Designing a helical minibinder against ribonuclease P protein component 2

The chemical problem at this site is to cover exposed hydrophobic side chains while satisfying the polar groups around them. The target, ribonuclease P protein component 2 from Halobacteria, presents aromatic rings on a strand, bordered by helices and loops that carry charges and free backbone groups.

Target sequence: MKHLPKHLQPRYRYLAVEFTLAHERSVTREEFQKACWVSARQLLGDTGSANCGLQVVKFTFNNEHGKAIVRVRRNTESKARAAIACIAKISDTPAFIFIRGTSGTVRSCEEKYLHGPSL

Starting binder, an 89-residue minibinder: NIIEEIIEQKKEQYEKYLEAQEERIEKAGDNAEKLEELAERIENTIDNQEYYLKNEGLEEFKEPLEKVIERLKEILEVAKEKYEEAKKQ

Computed backbone of the complex, before any changes:
Amino acid sequence: MKHLPKHLQPRYRYLAVEFTLAHERSVTREEFQKACWVSARQLLGDTGSANCGLQVVKFTFNNEHGKAIVRVRRNTESKARAAIACIAKISDTPAFIFIRGTSGTVRSCEEKYLHGPSL
Amino acid sequence: NIIEEIIEQKKEQYEKYLEAQEERIEKAGDNAEKLEELAERIENTIDNQEYYLKNEGLEEFKEPLEKVIERLKEILEVAKEKYEEAKKQ
């Protein structure tokens, strides 16, 4: 099989996501990843959530504030944004979540939307 | 209806979030450093959620989010007042 031209559009989009917790506790990347998957499954169903290919690729957490980059398949960006916006808690801890923006690369996402410690 | 169920879950979590902030401010007492930290976190949360409302918010979450933001602003004012009182000591 001949490989595809190198200038094909990116297969993924990257969402810059932040959250704040209601009270003192730590949150791991895996806990946040699970919260994303649970919300996607609830909103989009098993097939819809699988089609997003949602993966947390960068994560930092400090002082009850989390910053993440979430990779999703390009054609699922709108649905993935909705699923992330629906998150109300992370591992039984109430949280406010918001999406700062999207980009085509991890580096661009960090530079445009996530200020502070490197992920 | 799945959207209605999600909205009710969000409302419940917002109430728990608000109660947690009120409790934390009360427990801070006259500790100015803790009160300042709490006020900054609440202010950042408000700013971020207002940005989200303008740019990214789901229409179905708009009214619940607006209400919780107003409640956060009231809590923020309490935290700021207690902070100013604590600084005088």
């Amino acid at each position: 099989m001949k490989h595809l031209p190198k200038h094909l559009q990116p297969r993924y989009r990257y969402l810059a996501v932040e959250f704040t917790l209601a009270h003192e506790r730590s949150v791991t990347r895996e806990e946040f990843q699970k919260a994303c998957w649970v919300s996607a499954r609830q909103l989009l169903g098993d097939t819809g959530s699988a089609n997003c290919g949602l993966q947390v690729v960068k994560f930092t957490f400090n002082n009850e504030h989390g910053k993440a980059i979430v990779r999703v398949r390009r054609n699922t960006e709108s649905k993935a944004r909705a699923a992330i916006a629906c998150i109300a808690k992370i591992s039984d801890t109430p949280a406010f979540i918001f999406i700062r923006g999207t980009s085509g690369t991890v580096r661009s996402c960090e530079e445009k939307y996530l200020h502070g410690p490197s992920l | 209806n799945i959207i209605e169920e999600i909205i009710e879950q969000k409302k419940e979590q917002y109430e728990k979030y608000l109660e947690a902030q009120e409790e934390r401010i009360e427990k801070a007492g006259d500790n100015a450093e803790k009160l300042e930290e709490l006020a900054e976190r609440i202010e950042n949360t408000i700013d971020n959620q207002e940005y989200y409302l303008k740019n990214e918010g789901l229409e179905e979450f708009k009214e619940p989010l607006e209400k919780v933001i107003e409640r956060l602003k009231e809590i923020l004012e309490v935290a700021k007042e207690k902070y100013e009182e604590a600084k005088k000591q």

The binder lays its first two helices across the site, with support from a third. All structures and binding effects described here come from computation, not experiment. Each trial modifies the template, meaning the best design up to that point.

Trial 1. Scoring I6F suggests better binding to the target. In the binder's first helix, I6 rests against target Q42 and C86; the phenylalanine keeps both and also reaches L43. The larger ring probably fills the space between these target helices more completely. Some hydrogen bonds elsewhere are lost, but F6 joins the template.

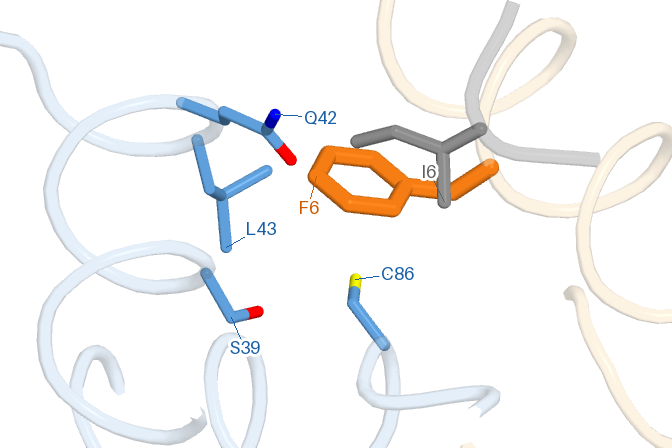
I6F beside target S39, Q42, L43 and C86, with the old side chain in gray, the new one in orange and target residues in blue. In every panel, a dashed line is a polar contact in that particular model; the discussion ignores those that don't recur across predictions.

Trial 2. The predicted affinity conferred by K16E, Y17R and A20G falls far below the template's. The variant cannot be placed reliably, so its contacts are unknown. In the template, these first-helix residues cover target L21, A22, P94, A95 and F96. Putting a charge on that nonpolar patch and a glycine in the helix could both be costly, but their effects cannot be separated.

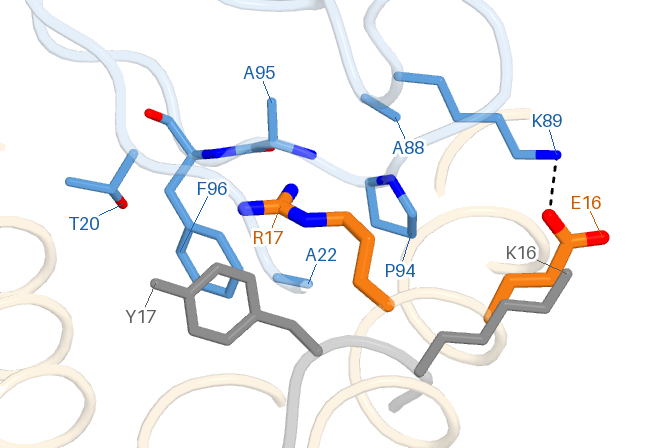
Y17R and K16E, shown with target T20, A22, K89, P94 and F96.

Trial 3. Following N48R, the modelled complex shows impaired binding. Binder N48, in the second helix, lies on target F98 and hydrogen-bonds to R100. The arginine keeps F98, touches H65 and forms a salt bridge with E18, but gives up the R100 bond, and binder Y51 loses its bond to the R100 backbone. In this setting the new ion pair apparently does not repay those losses.

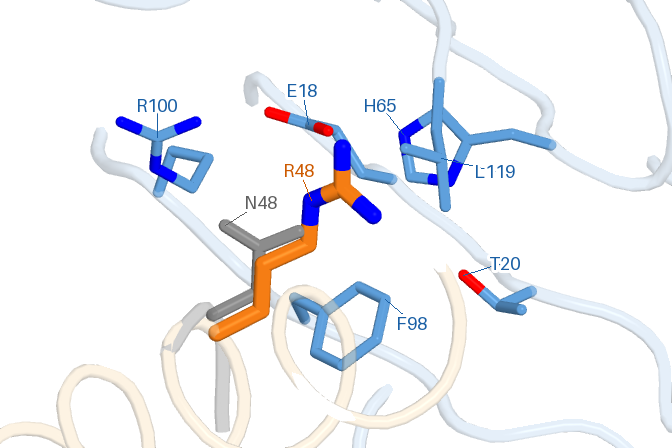
N48R with target E18, H65, F98 and R100.

Trial 4. Scoring K10R suggests much poorer binding. From the first helix, binder K10 donates hydrogen bonds to the backbone of target A85 and I87 and lies against C86 and A88. Arginine retains only the A85 bond and the A88 contact. Since the charge is unchanged, shape is the likely cause: a compact ammonium group seems to fit these carbonyls at the end of a helix better than a flat guanidinium does.

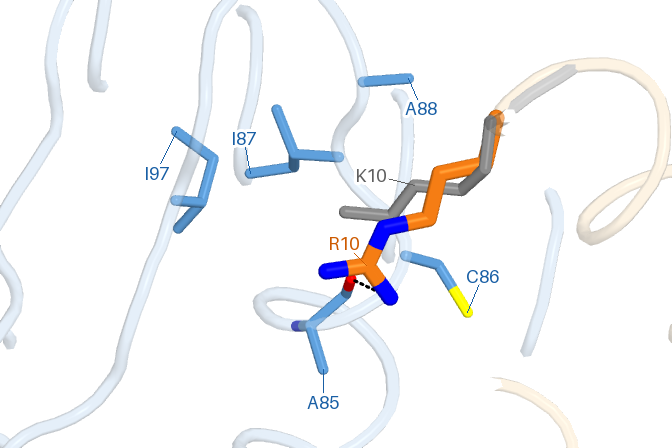
K10R with target A85, C86, I87 and A88.

Trial 5. The affinity expected from K16R and Y17F exceeds the template's. Binder R16 keeps the lysine's contact with target P94 and adds a hydrogen bond to the D92 backbone. F17 covers the same patch as the tyrosine, plus T20. The hydroxyl had no steady hydrogen-bond partner in the template, so removing it may ease burial. Either substitution could account for the gain, and both are kept.

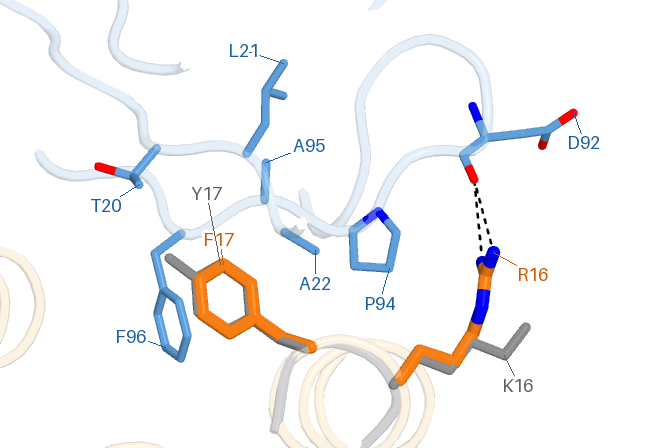
Y17F and K16R with target T20, A22, D92, P94 and F96.

Trial 6. Following Q13N, N48R and Y52T, the complex shows improved binding in the prediction. Binder N13 touches target A88 and K89, as the glutamine did, and R48 again pairs with E18 over F98. Shrinking Y52 to threonine gives up I99 and most of its contact with F98, while binder Y51 moves onto F98 and Q49 regains a hydrogen bond to the I97 backbone. N48R alone was unfavorable in trial 3, so its value may depend on its neighbors, or the other substitutions may carry the gain. All three enter the template.

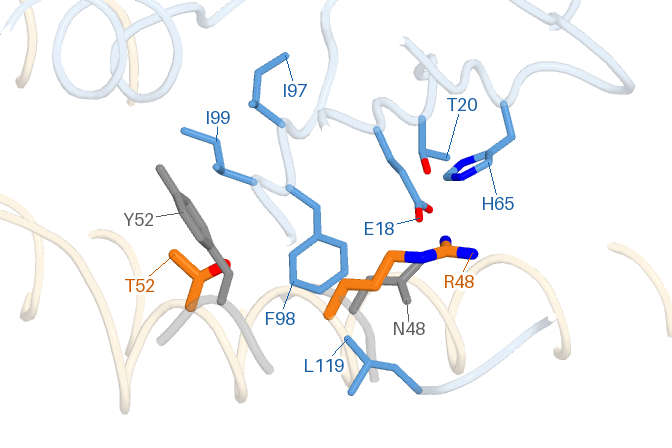
N48R and Y52T with target E18, I97, F98 and I99.

Trial 7. Scoring K10N with E60P suggests poorer binding. Binder N10 still touches target A88 but replaces the lysine's bonds to A85 and I87 with one to the C86 backbone, probably because it lacks the reach. Position 60, in the third helix, has no lasting target contact in either form, although proline could affect that helix.

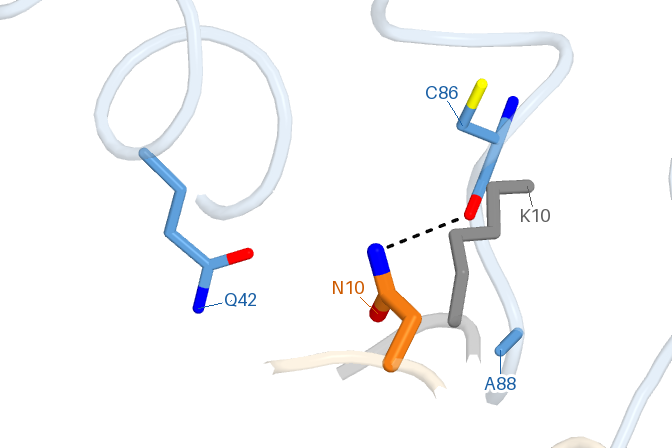
K10N with target Q42, C86 and A88, the old binder laid onto the new pose.

Trial 8. The computed affinity with F6T trails the template's by a wide margin. The threonine touches only target C86, leaving Q42 and L43, and binder R16 loses a salt bridge to D92. As in trial 1, this pocket appears to reward a large nonpolar side chain.

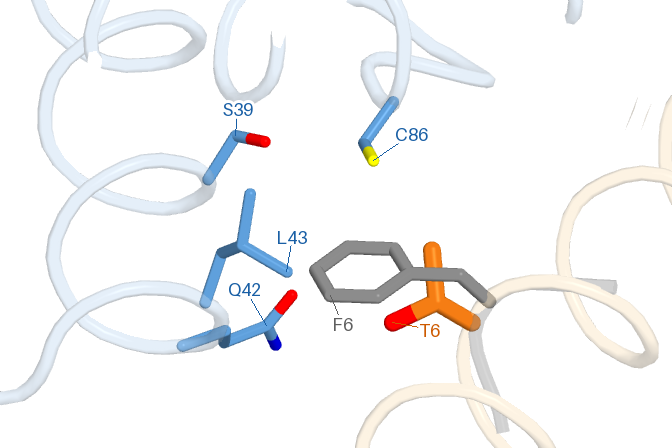
F6T with target S39, Q42, L43 and C86.

Trial 9. Following E43Q and T45V, predicted binding is impaired. Both lie in the binder's second helix, where position 43 stays clear of the target. V45 keeps the threonine's contact with target F96 and adds T20, while binder Y51 slips off F98. These modest shifts do not clearly explain the decline.

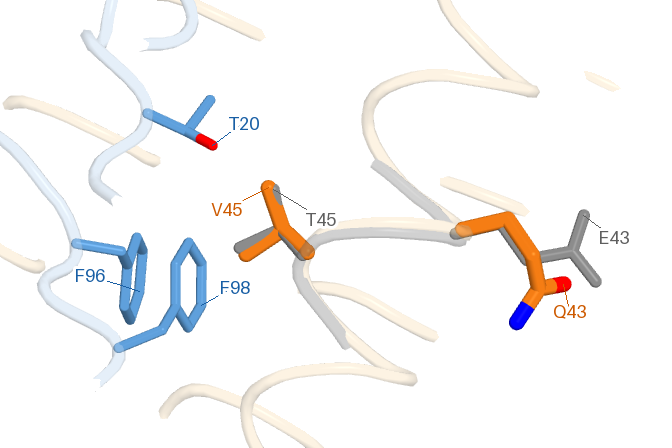
T45V and E43Q with target T20, F96 and F98.

Trial 10. Scoring Q9E, K11R and T45V suggests essentially unchanged binding. In the first helix, binder Q9 only grazes target Q42 and A88, whereas E9 settles against A88; position 11 makes no stable contact either way. V45 again touches T20 and F96, so this extra packing has brought no net benefit in either combination. The template stays as it is.

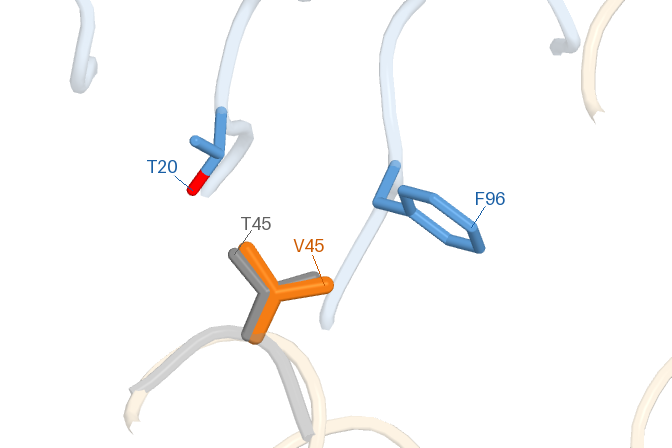
T45V with target T20 and F96.

Trial 11. The predicted affinity conferred by K10N, N13S and R41M is below the template's. Binder N10 again trades the A85 and I87 backbone bonds for one to C86, and S13 keeps target A88 but loses K89. In the second helix, R41 had formed a salt bridge with target E64; methionine cannot, and merely brushes T20. Any of these losses could contribute.

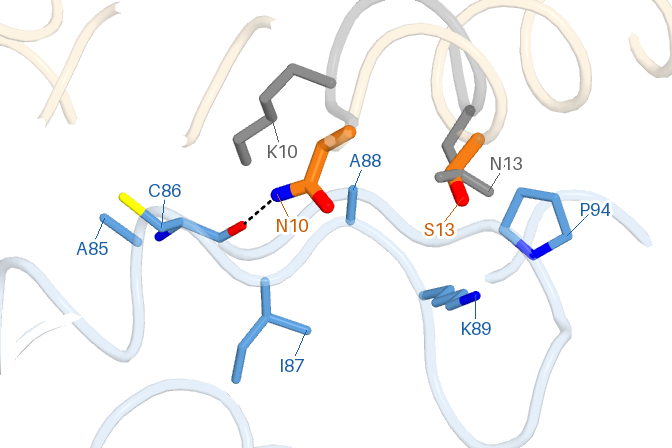
K10N and N13S with target A85, C86, I87, A88 and K89.

Trial 12. Following K10V and Y51F, the model shows severely impaired binding. Binder V10 still contacts target C86 and A88, but its side chain cannot donate hydrogen bonds. F51 leaves the tyrosine's place on F98 and L119 for R100. The unsatisfied carbonyls are a plausible cause, though the change at 51 may share the cost.

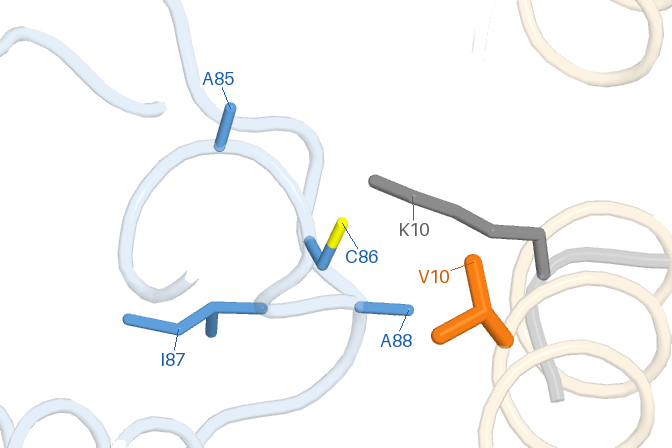
K10V with target A85, C86, I87 and A88.

Trial 13. Scoring N1S suggests about the same binding. Neither side chain at the binder's amino terminus engages the target, which fits a neutral result. The substitution is not kept.

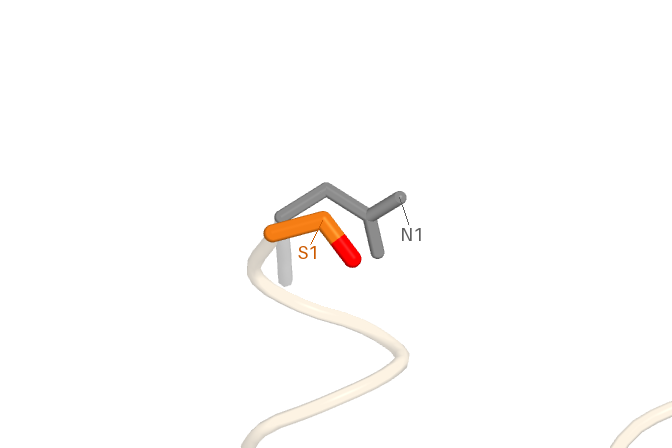
N1S, with no target residue near enough to draw.

Trial 14. The expected affinity with Q9E, K10N and R41M is far below the template's. Binder E9 only skims target Q42, N10 again bonds to C86 instead of A85 and I87, and M41 forfeits the E64 salt bridge. Unlike in trial 11, the R16 salt bridge to target D92 and the Q49 bond to I97 also disappear, which may explain the steeper fall.

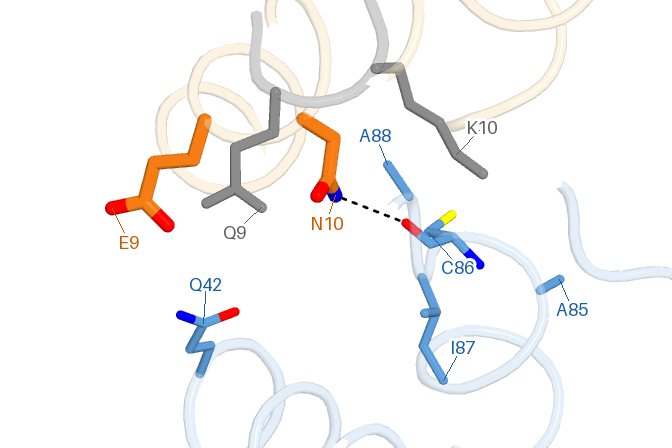
K10N and Q9E with target Q42, A85, C86, I87 and A88.

Trial 15. Following F6V and N13Y, the modelled complex binds less well. Binder V6 keeps target Q42 and C86 but no longer reaches L43. Y13 adds contact with P94 and a hydrogen bond to K89, while R16 loses its salt bridge to D92. The smaller residue at 6 is the likelier culprit given trials 1 and 8, but the tyrosine is not tested alone.

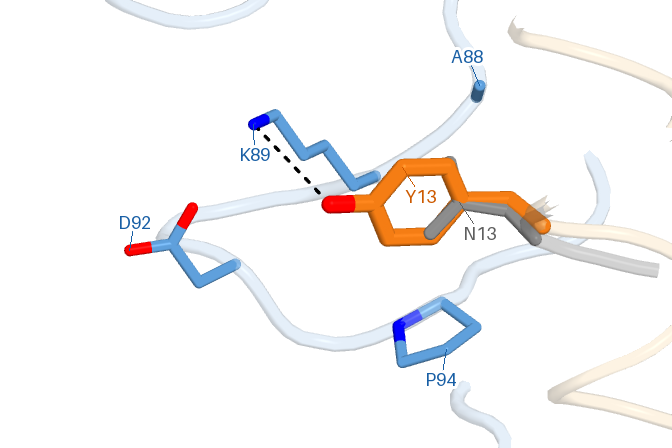
N13Y with target A88, K89, D92 and P94.

Trial 16. Scoring R48D, Q49Y and E56D suggests far poorer binding. No dependable pose emerges, so only the template's contacts can guide us. Aspartate at binder 48 would face target E18 with a like charge, tyrosine at 49 might crowd F96 and I97, and a shorter acid at loop position 56 might fall short of R81.

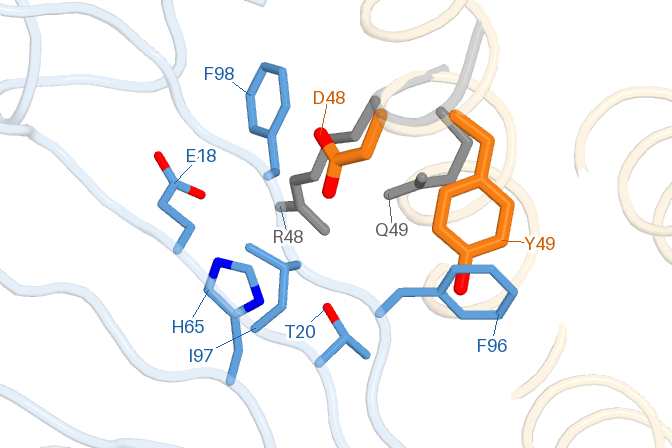
R48D and Q49Y with target E18, F96, I97 and F98, the variant laid onto the earlier design's pose.

Trial 17. The computed affinity conferred by I2H, Q49M and Y51M roughly equals the template's. Binder I2 rested on target Q42; histidine hydrogen-bonds to the backbone of Q42 and L43 and touches L43. M49 gives up the I97 bond but covers F98 as well as F96, while M51 comes away from the target. Binder K10 also swaps its A85 and I87 bonds for one to Q42. Gains and losses seem to cancel, and the template is retained.

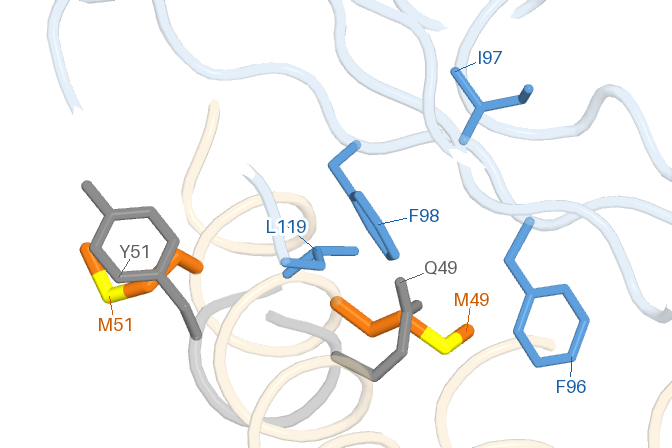
Q49M and Y51M with target F96, I97, F98 and L119.

The best design overall comes from trial 6 and carries I6F, Q13N, K16R, Y17F, N48R and Y52T. Its interface is modelled with confidence, and it is predicted to bind far better than the starting design.

Final binder: NIIEEFIEQKKENYERFLEAQEERIEKAGDNAEKLEELAERIENTIDRQEYTLKNEGLEEFKEPLEKVIERLKEILEVAKEKYEEAKKQ

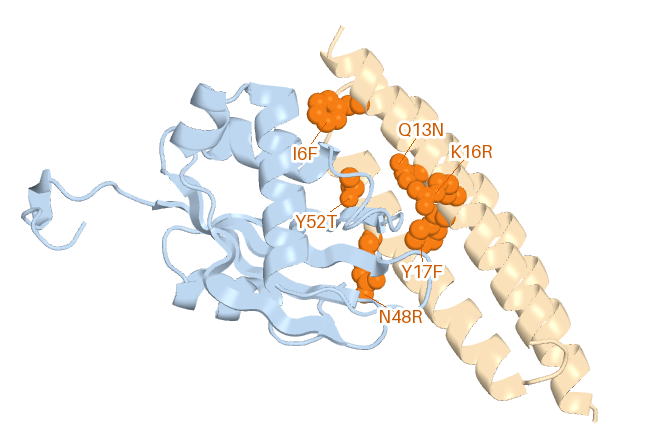
The final complex, with the target pale blue, the binder pale orange and side chains that differ from the start as orange spheres.

The predictions favor a binder that covers the target's nonpolar patches and meets the polar groups at their edges. The clearest preferences are a large hydrophobic ring at binder position 6, against target Q42, L43 and C86, and lysine at 10, beside the A85 and I87 carbonyls. Every replacement of that lysine accompanied weaker predicted binding, although trial 17 suggests that losing its particular bonds can be offset.

On evidence from combined substitutions, the predictions also favor an aromatic residue at 17, over target A22, P94 and F96, and arginine at 16, near D92. Binder T45, Q49, V68 and L72 complete the cover of F96, and Y51 lies on F98. At the rim, binder R24 and R41 pair with target E64, and E56 with R81; R48 pairs with E18 but is favored only in combination. The changes to avoid are small side chains at 6, replacing K10 even with arginine and, less certainly, a charge at 17, an acid at 48 or methionine at 41.